# Mutating a nanobody against a GCN5 N-acetyltransferase

The nanobody covered a varied surface on the GCN5 N-acetyltransferase from Chloroflexota: a largely hydrophobic pocket lined by helices, neighboring strands with exposed hydrogen-bonding groups, and a loop bearing two adjacent aromatic side chains.

Target: MQPIETSRLIIREYTLSDLDAAHRLQVECFGADADSLDVTRDWLAWSVASYRNLARLYQPPYGDYLVALKDTGEAVGSVGLVSQGVPWRTLPAFQGEAPRDGLVQPEYGLFWGIYPAYQQRGYAAEAAKAMIDFVFHGLHARRVVASTDRANIASQAVMKKVGMMVYHNPTNEPFWFEVVGVLENGG

Starting nanobody: QVKLEESGGGLVQAGGSLRLSCAASGSGSFIVALGWFRQAPGKEREFVADINLDSGITYYADSVKGRFTIYRDNYKNTVYLQMNSLKPEDTAVYYCNALRASFAINYWGQGTQVTVSS

Structure prediction before any mutation:
């Protein structure tokens, strides 16, 4: 994926030189073990290889992308795209969208993480909006989704800021599906 | 974060069977797979089996193919490992594992001991 610029940010592919920034993000935002640097290195090598391989196969640019400040190059977070199944049957608003035969179509799933020191500055929403624009105008996708936990109020606020409708699973089943933001492509 | 609670470990004679259970609770967004790893004394933790939460596709380590079966209960957030034809080499602490899609981060339970006597 080509770099995406916003007013304050650059969203770009990870490189092997980004190991410390990637490891810091995994530890600080996602609960990775502090001594997991070798695990991060293996993941980073795979991620760097996957950008070209997905492009060569004409696949969507699934994966993780570094979010950096445009003026300094300093890493502040990550944003990315995943192929995500959504259990639409769990959501009352989507009962008519559930396939009659129980089949599932993958959705474009958006995710983000901003270092704690850089939170509350609008960076997550700015990065997410840029990715949504790419997904709608570059990939011509029908819609984009994002998932989060009920307790993650900050991510739910980001979903709203980028124009998603936010839905809550009224049950605790499945446990991996609590809150989903949905944004349809209007055009 | 996701919490993982294992049960079902114990002592069994070679050729016997055990079923491990892992109950998943807490925050599970972007968790794509649940599975099992094991660690024998003095060895590194090794993959045993997992199941994709969306597709139900399973993967097995070569050392357990045909003897172990992973499956889940759709009504409970529980994953099972049925272990048949157990060998002394299967003796280990078995850890439930959750795989997060973003950054491929692993989350772990506290483990349950499986001991196979000859």
């Amino acid at each position: 994926m080509q770099p995406i610029e916003t007013s304050r940010l650059i969203i770009r592919e990870y490189t092997l030189s980004d190991l410390d920034a990637a490891h810091r993000l995994q530890v600080e935002c996602f609960g990775a073990d502090a001594d997991s640097l070798d695990v991060t290195r293996d993941w980073l090598a795979w991620s760097v290889a996957s950008y070209r391989n997905l492009a060569r196969l004409y696949q969507p640019p699934y994966g993780d992308y570094l979010v950096a400040l445009k003026d300094t190059g300093e890493a502040v977070g990550s944003v990315g795209l995943v192929s995500q199944g959504v259990p639409w049957r769990t959501l009352p608003a989507f009962q008519g969208e559930a396939p009659r035969d129980g089949l599932v179509q993958p959705e474009y799933g958006l995710f983000w993480g901003i270092y704690p020191a850089y939170q509350q500055r609008g960076y997550a929403a700015e990065a997410a909006k840029a990715m949504i624009d790419f997904v709608f105008h570059g990939l011509h996708a029908r819609r984009v989704v994002a998932s989060t936990d009920r307790a993650n109020i900050a991510s739910q606020a980001v979903m709203k800021k980028v124009g998603m409708m936010v839905y809550h699973n009224p049950t605790n089943e499945p446990f991996w599906f609590e809150v989903v933001g949905v944004l349809e492509n209007g055009g | 974060q996701v919490k993982l609670e294992e049960s079902g470990g114990g002592l069994v004679q070679a050729g016997g069977s055990l079923r491990l259970s892992c109950a998943a609770s807490g925050s599970g967004s972007f968790i794509v797979a649940l599975g099992w790893f094991r660690q024998a004394p003095g060895k590194e933790r090794e993959f045993v089996a997992d199941i994709n939460l969306d597709s139900g596709i399973t993967y097995y380590a070569d050392s357990v193919k045909g003897r172990f079966t992973i499956y889940r209960d759709n009504y409970k957030n529980t994953v099972y490992l049925q272990m048949n034809s157990l060998k002394p080499e299967d003796t280990a602490v078995y850890y439930c594992n959750a795989l997060r899609a973003s950054f491929a981060i692993n989350y772990w339970g506290q483990g349950t001991q499986v001991t196979v006597s000859s």

All structures and binding outcomes here were predicted by computer, not measured. Numbering is sequential along each chain, without an antibody scheme. Mutations were always in the binder, and each mutant was built on and compared with the current lead, initially the starting nanobody.

## 1. Leu53 and Tyr107

The first mutant changed leucine 53 to phenylalanine and tyrosine 107 to threonine. In CDR2, Leu53 had rested against target Trp176, while Tyr107 in CDR3 had hydrogen-bonded to the backbone of target Phe30. The pair was predicted to destabilize the complex greatly. No reliable pose emerged to show why.

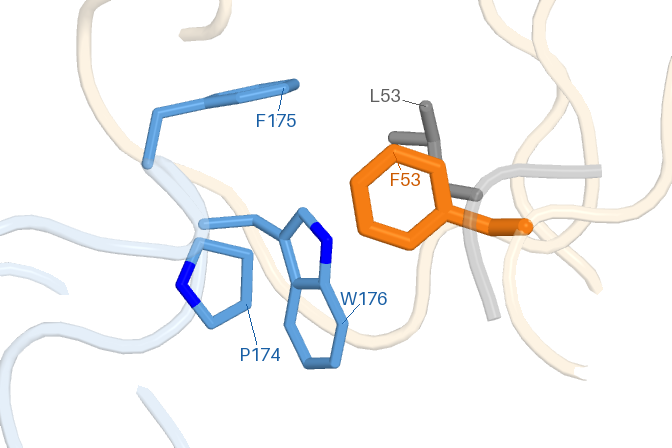
Leucine 53 to phenylalanine, with the old side chain gray, the new one orange, and target Pro174, Phe175 and Trp176 blue. These views use one predicted model apiece and draw its polar contacts as dashes; the discussion ignores those that don't recur across predictions.

## 2. Ile105 and Tyr107

Isoleucine 105 to threonine altered a CDR3 residue touching target Gln26, Phe30 and Ala32, and tyrosine 107 to phenylalanine removed the ring's hydroxyl. Predicted stability was essentially unchanged, and neither was kept. Thr105 retained only target Ala32, and Phe107 met target Gly31. New packing by binder Ala101 and Ser102 may have offset the losses.

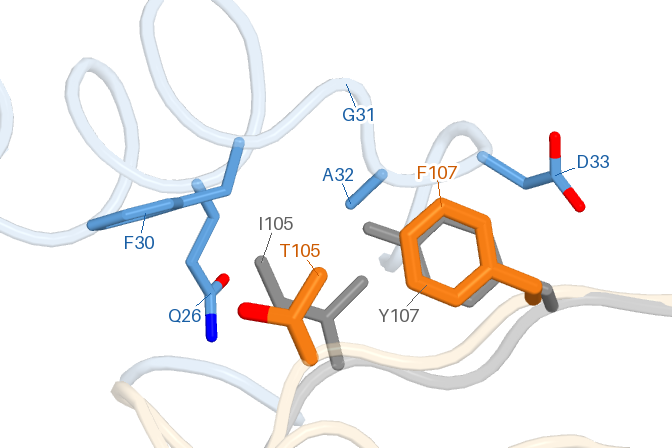
Isoleucine 105 to threonine and tyrosine 107 to phenylalanine, near target Gln26, Phe30, Gly31 and Ala32.

## 3. Gly28, Ser29, Leu53 and Ser102

This mutant combined glycine 28 to aspartate, serine 29 to tryptophan, leucine 53 to glutamine and serine 102 to lysine. In CDR1, Gly28 had grazed the target and Ser29 had hydrogen-bonded to its Thr148 backbone. Leu53 and Ser102 had touched target Trp176 and Phe111, respectively. The prediction was a less stable complex, with a pose too uncertain to interpret.

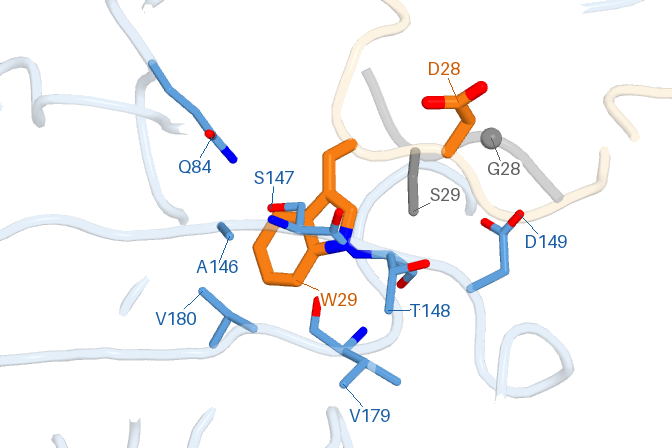
Serine 29 to tryptophan and glycine 28 to aspartate, overlaid on the earlier pose near target Ser147, Thr148 and Asp149.

## 4. Gly28, Phe30, Leu53 and Ser102

Glycine 28 to phenylalanine came with phenylalanine 30 to glutamine, leucine 53 to valine and serine 102 to isoleucine. The binder's Phe30 had lain against target Val82 and Phe111. Together they were predicted to destabilize the complex. Gln30 made little contact, Val53 kept target Trp176, and Ile102 added target Val82. Phe28 reached target Phe175, but the pose shifted and framework Val2 and Ala24 lost that ring, perhaps through crowding.

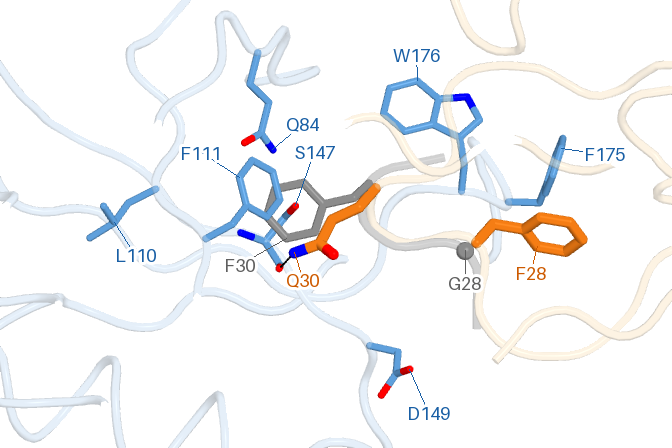
Phenylalanine 30 to glutamine and glycine 28 to phenylalanine, near target Phe111, Ser147 and Phe175.

## 5. Phe103 and Tyr107

Phenylalanine 103 to aspartate and tyrosine 107 to glutamate put two acids into CDR3. Phe103 had occupied the pocket formed by target Leu25, Gln26, Phe30, Trp43, Asp64 and Ser78. Severe destabilization was predicted, without a dependable pose. Burying a carboxylate among hydrophobic groups and beside target Asp64 would plausibly be costly.

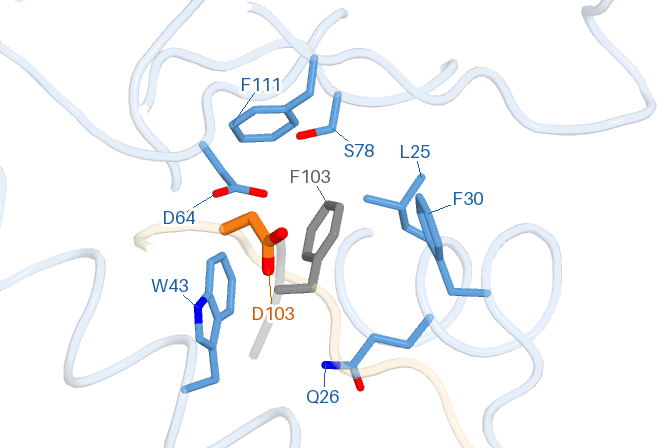
Phenylalanine 103 to aspartate, among target Leu25, Phe30, Trp43 and Asp64.

## 6. Ser29 and Ser102

Serine 29 to glycine and serine 102 to arginine replaced the partners of target Thr148 and Phe111. The mutant was predicted to destabilize the complex. Arg102 kept target Phe111 and formed a salt bridge with target Asp64, but Gly29 lost the hydrogen bond. That loss, or the cost of burying arginine, may have outweighed the gain.

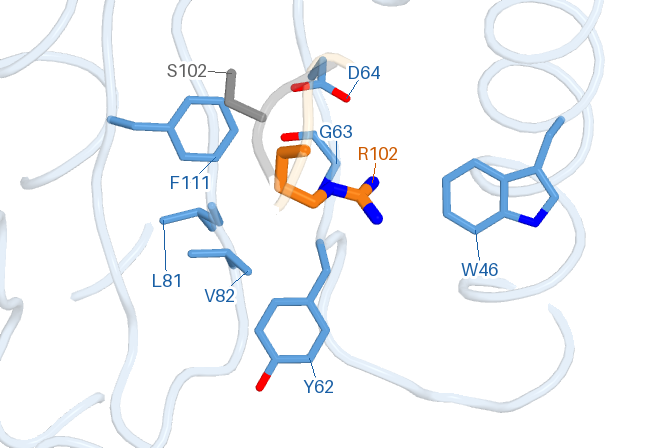
Serine 102 to arginine, near target Trp46, Asp64 and Phe111.

## 7. Ser29 and Phe30

Serine 29 to methionine and phenylalanine 30 to asparagine changed the CDR1 stretch facing target Thr148, Val82 and Phe111. The modelled complex became less stable. Met29 found no lasting partner and Asn30 only brushed the surface, suggesting that nothing replaced the former contacts.

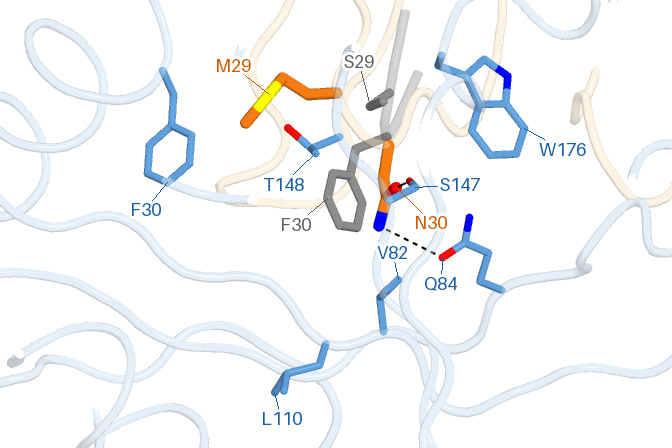
Phenylalanine 30 to asparagine and serine 29 to methionine, near target Val82, Gln84 and Thr148.

## 8. Ile31 and Ser102

Isoleucine 31 to leucine was paired with serine 102 to asparagine. Ile31 had skimmed target Phe175 and Trp176, and Ser102 had touched target Phe111. Predicted stability held level, so the current lead stayed. Leu31 settled on target Phe175 and Asn102 added target Phe30, gains possibly cancelled as framework Asn77 lost its hydrogen bond to target Asn172.

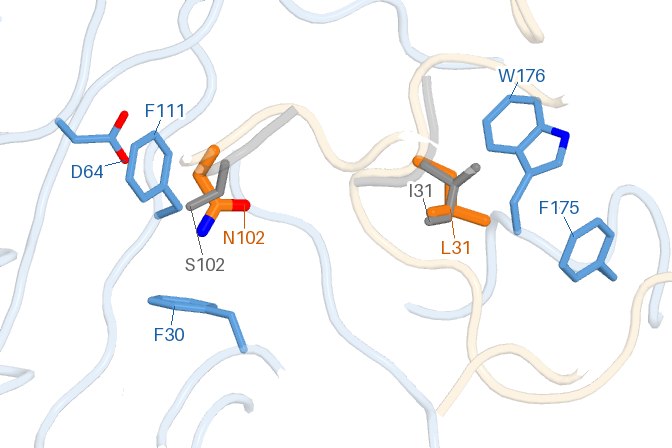
Serine 102 to asparagine and isoleucine 31 to leucine, near target Phe30, Phe111 and Phe175.

## 9. Ser29 and Phe103

Serine 29 to asparagine changed the partner of target Thr148, and phenylalanine 103 to methionine changed the pocket's occupant. This pair was predicted to stabilize the complex and became the current lead. Asn29 lay against target Phe111. Met103 kept most pocket contacts and the backbone hydrogen bond to target Gln26, adding another to target Asp64. Its flexible, nonpolar chain may have let the loop seat better.

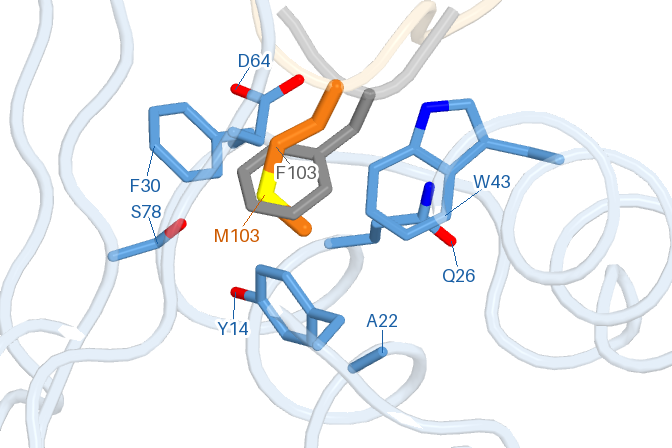
Phenylalanine 103 to methionine, among target Gln26, Phe30, Trp43 and Asp64.

## 10. Arg100 and Met103

Arginine 100 to tyrosine, at a contact with target Phe30, accompanied methionine 103 to asparagine in the pocket. A large predicted destabilization followed, and the binder could not be placed reliably. A short polar amide probably suited the pocket poorly, although Tyr100 could also have contributed.

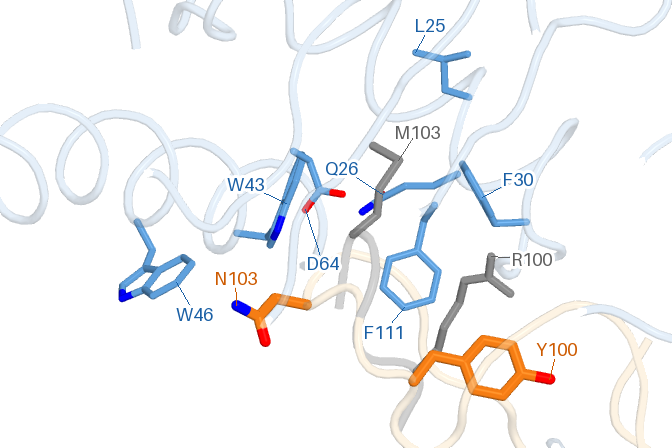
Methionine 103 to asparagine and arginine 100 to tyrosine, overlaid on the earlier pose near target Phe30, Trp43 and Asp64.

## 11. Gly28 and Asp54

The mutations were glycine 28 to tyrosine and aspartate 54 to isoleucine. Gly28's backbone had hydrogen-bonded to target Asp149, and Asp54 to the backbone of target Gly85. They were predicted to destabilize the complex sharply. Both new residues touched target Trp176, and Tyr28 also met target Phe175. However, both hydrogen bonds vanished and binder Val2, Ile31 and Leu34 lost those rings, so the added bulk apparently displaced existing packing.

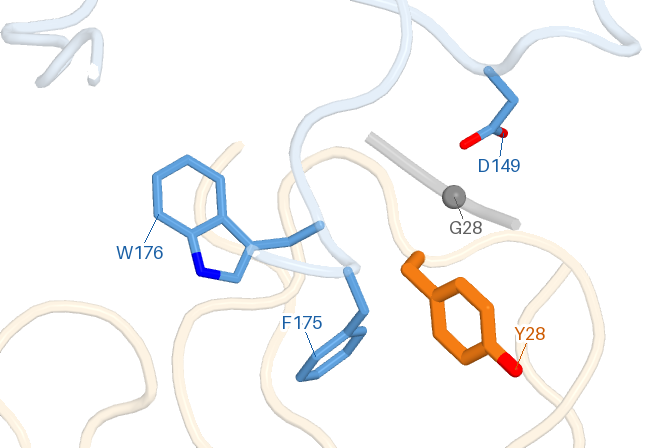
Glycine 28 to tyrosine near target Asp149, Phe175 and Trp176, with the old binder overlaid on the new pose.

## 12. Asn29 and Ile105

Asparagine 29 to serine reverted a residue touching target Phe111, while isoleucine 105 to valine trimmed one against target Gln26, Phe30 and Ala32. The complex was predicted to be more stable, and both were carried forward. Val105 kept the same partners. Ser29 hydrogen-bonded to target Thr148 and Asp149, suggesting that a small hydroxyl fitted this strand end and that methionine had driven the gain in mutant 9.

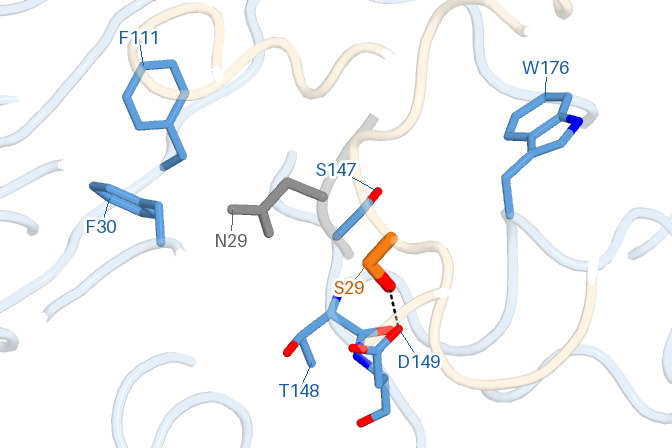
Asparagine 29 to serine, near target Phe111, Thr148 and Asp149.

## 13. Ser27, Phe30, Asp54 and Ser55

This mutant joined serine 27 to alanine, phenylalanine 30 to glycine, aspartate 54 to asparagine and serine 55 to valine. Ser27 had touched target Asp149, binder Phe30 had met target Phe111 and Ser147, and Asp54 had met target Gly85. Ser55 had lacked a consistent partner.

Predicted to stabilize the complex, the set became the current lead. Ala27 and Gly30 made little contact, but Asn54 added target Trp176 and Val55 reached target Val104. Extra CDR2 packing and a more pliable CDR1 may both have helped.

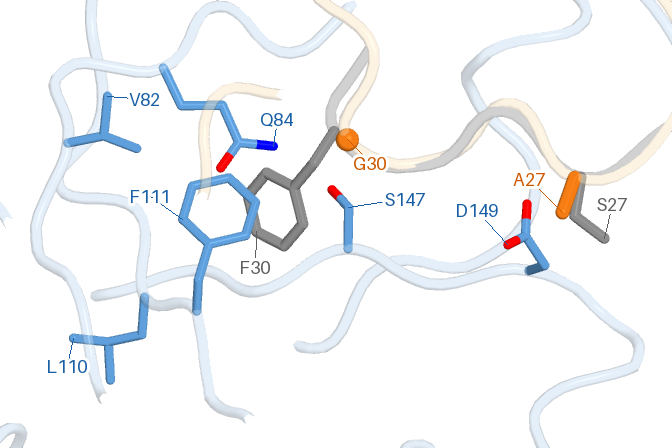
Phenylalanine 30 to glycine and serine 27 to alanine, near target Phe111, Ser147 and Asp149.

## 14. Ile31, Met103, Ala104 and Tyr107

Isoleucine 31 to glycine was combined with methionine 103 to isoleucine, alanine 104 to valine and tyrosine 107 to isoleucine. Ile31 had grazed target Trp176, Met103 had filled the pocket, Ala104 had touched target Trp43, and Tyr107 had bonded to target Phe30's backbone. The modelled complex was strongly destabilized. No trustworthy pose remained, though three β-branched residues might have strained CDR3.

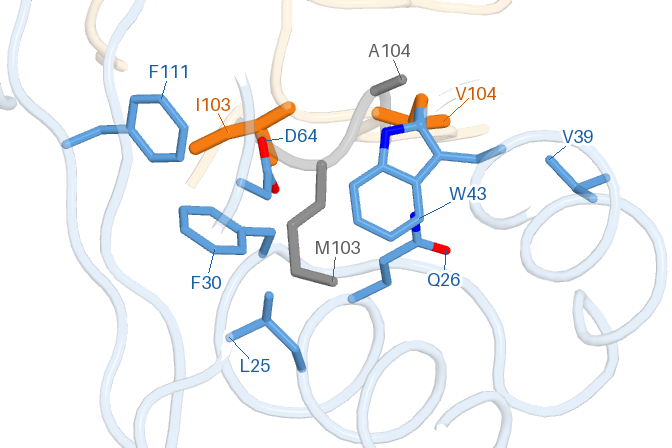
Methionine 103 to isoleucine and alanine 104 to valine, near target Phe30, Val39 and Trp43.

## 15. Ala27 and Ala101

Alanine 27 to arginine and alanine 101 to asparagine enlarged residues that had lightly touched target Asp149 and Phe111. The pair was predicted to destabilize the complex. Arg27 leaned on target Asp149 without a salt bridge, and Asn101 met target Val82. These contacts did not explain the decline.

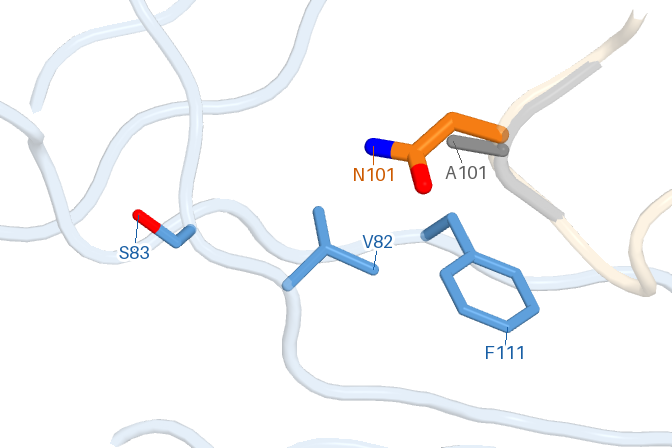
Alanine 101 to asparagine, near target Val82, Ser83 and Phe111.

## 16. Gly30 and Leu34

Glycine 30 to phenylalanine and leucine 34 to phenylalanine added two rings to CDR1. Gly30 had brushed target Trp176, and Leu34 had rested on target Phe175. Predicted stability fell. Binder Phe30 contacted target Gln84, Gly109 and Phe111, and Phe34 kept target Phe175. Yet binder Ser29, Leu53 and Asn54 each lost packing, perhaps the price of accommodating the rings.

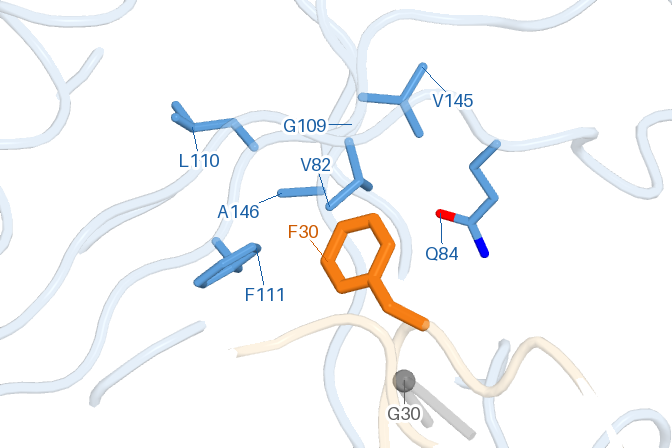
Glycine 30 to phenylalanine, near target Gln84, Gly109 and Phe111.

## 17. Met103 and Val105

Methionine 103 to isoleucine came with valine 105 to isoleucine. Met103's pocket contacts had extended to target Tyr14 and Ala22, while Val105 had touched target Gln26, Phe30 and Ala32. The mutant was predicted to destabilize the complex greatly. Ile105 kept those partners, but Ile103 lost target Tyr14, Ala22, Leu25 and Asp64. The pose shifted, and CDR1 lost hydrogen bonds to target Thr148 and Asp149. Branched isoleucine probably lacked methionine's reach.

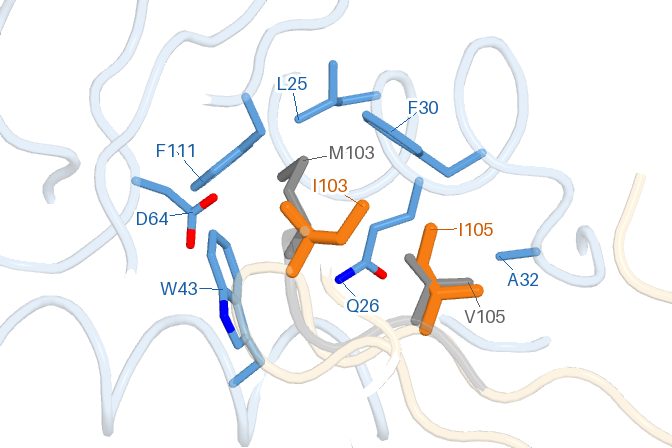
Methionine 103 to isoleucine and valine 105 to isoleucine, near target Gln26, Phe30, Ala32 and Trp43.

## What the target wanted

Mutant 13 was the best design, with a confidently modelled interface and far greater predicted stability than the starting complex. It differed from the start by Ala27, Gly30, Asn54, Val55, Met103 and Val105.

Final nanobody: QVKLEESGGGLVQAGGSLRLSCAASGAGSGIVALGWFRQAPGKEREFVADINLNVGITYYADSVKGRFTIYRDNYKNTVYLQMNSLKPEDTAVYYCNALRASMAVNYWGQGTQVTVSS

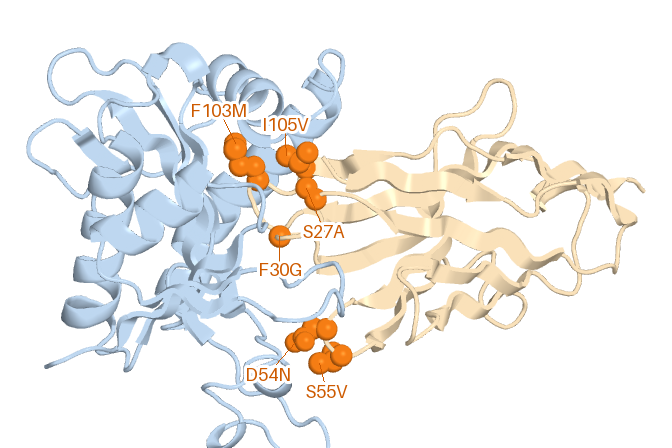
The final complex, with the target pale blue, the binder pale orange, and side chains differing from the start as orange spheres.

In CDR3, the predictions favored a long, flexible, nonpolar side chain at 103, with its backbone hydrogen-bonded to target Gln26 and Asp64. Around it, compact Ala104 and Val105 covered the pocket's rim, while Arg100, Ser102 and Tyr107 engaged target Phe30.

In CDR1 they favored small residues, with Gly28 and Ser29 forming hydrogen bonds at target Thr148 and Asp149. Binder Ala24, Leu34, Leu53 and Asn77 enclosed target Phe175, and neutral Asn54 and hydrophobic Val55 extended the interface over target Trp176 and Val104.

The predictions disfavored mutants with charged, polar or β-branched residues at 103, or bulky ones at 28 and 29, and new aromatic contacts often came with losses elsewhere. Because every mutant carried several mutations, these preferences for individual positions remained inferences.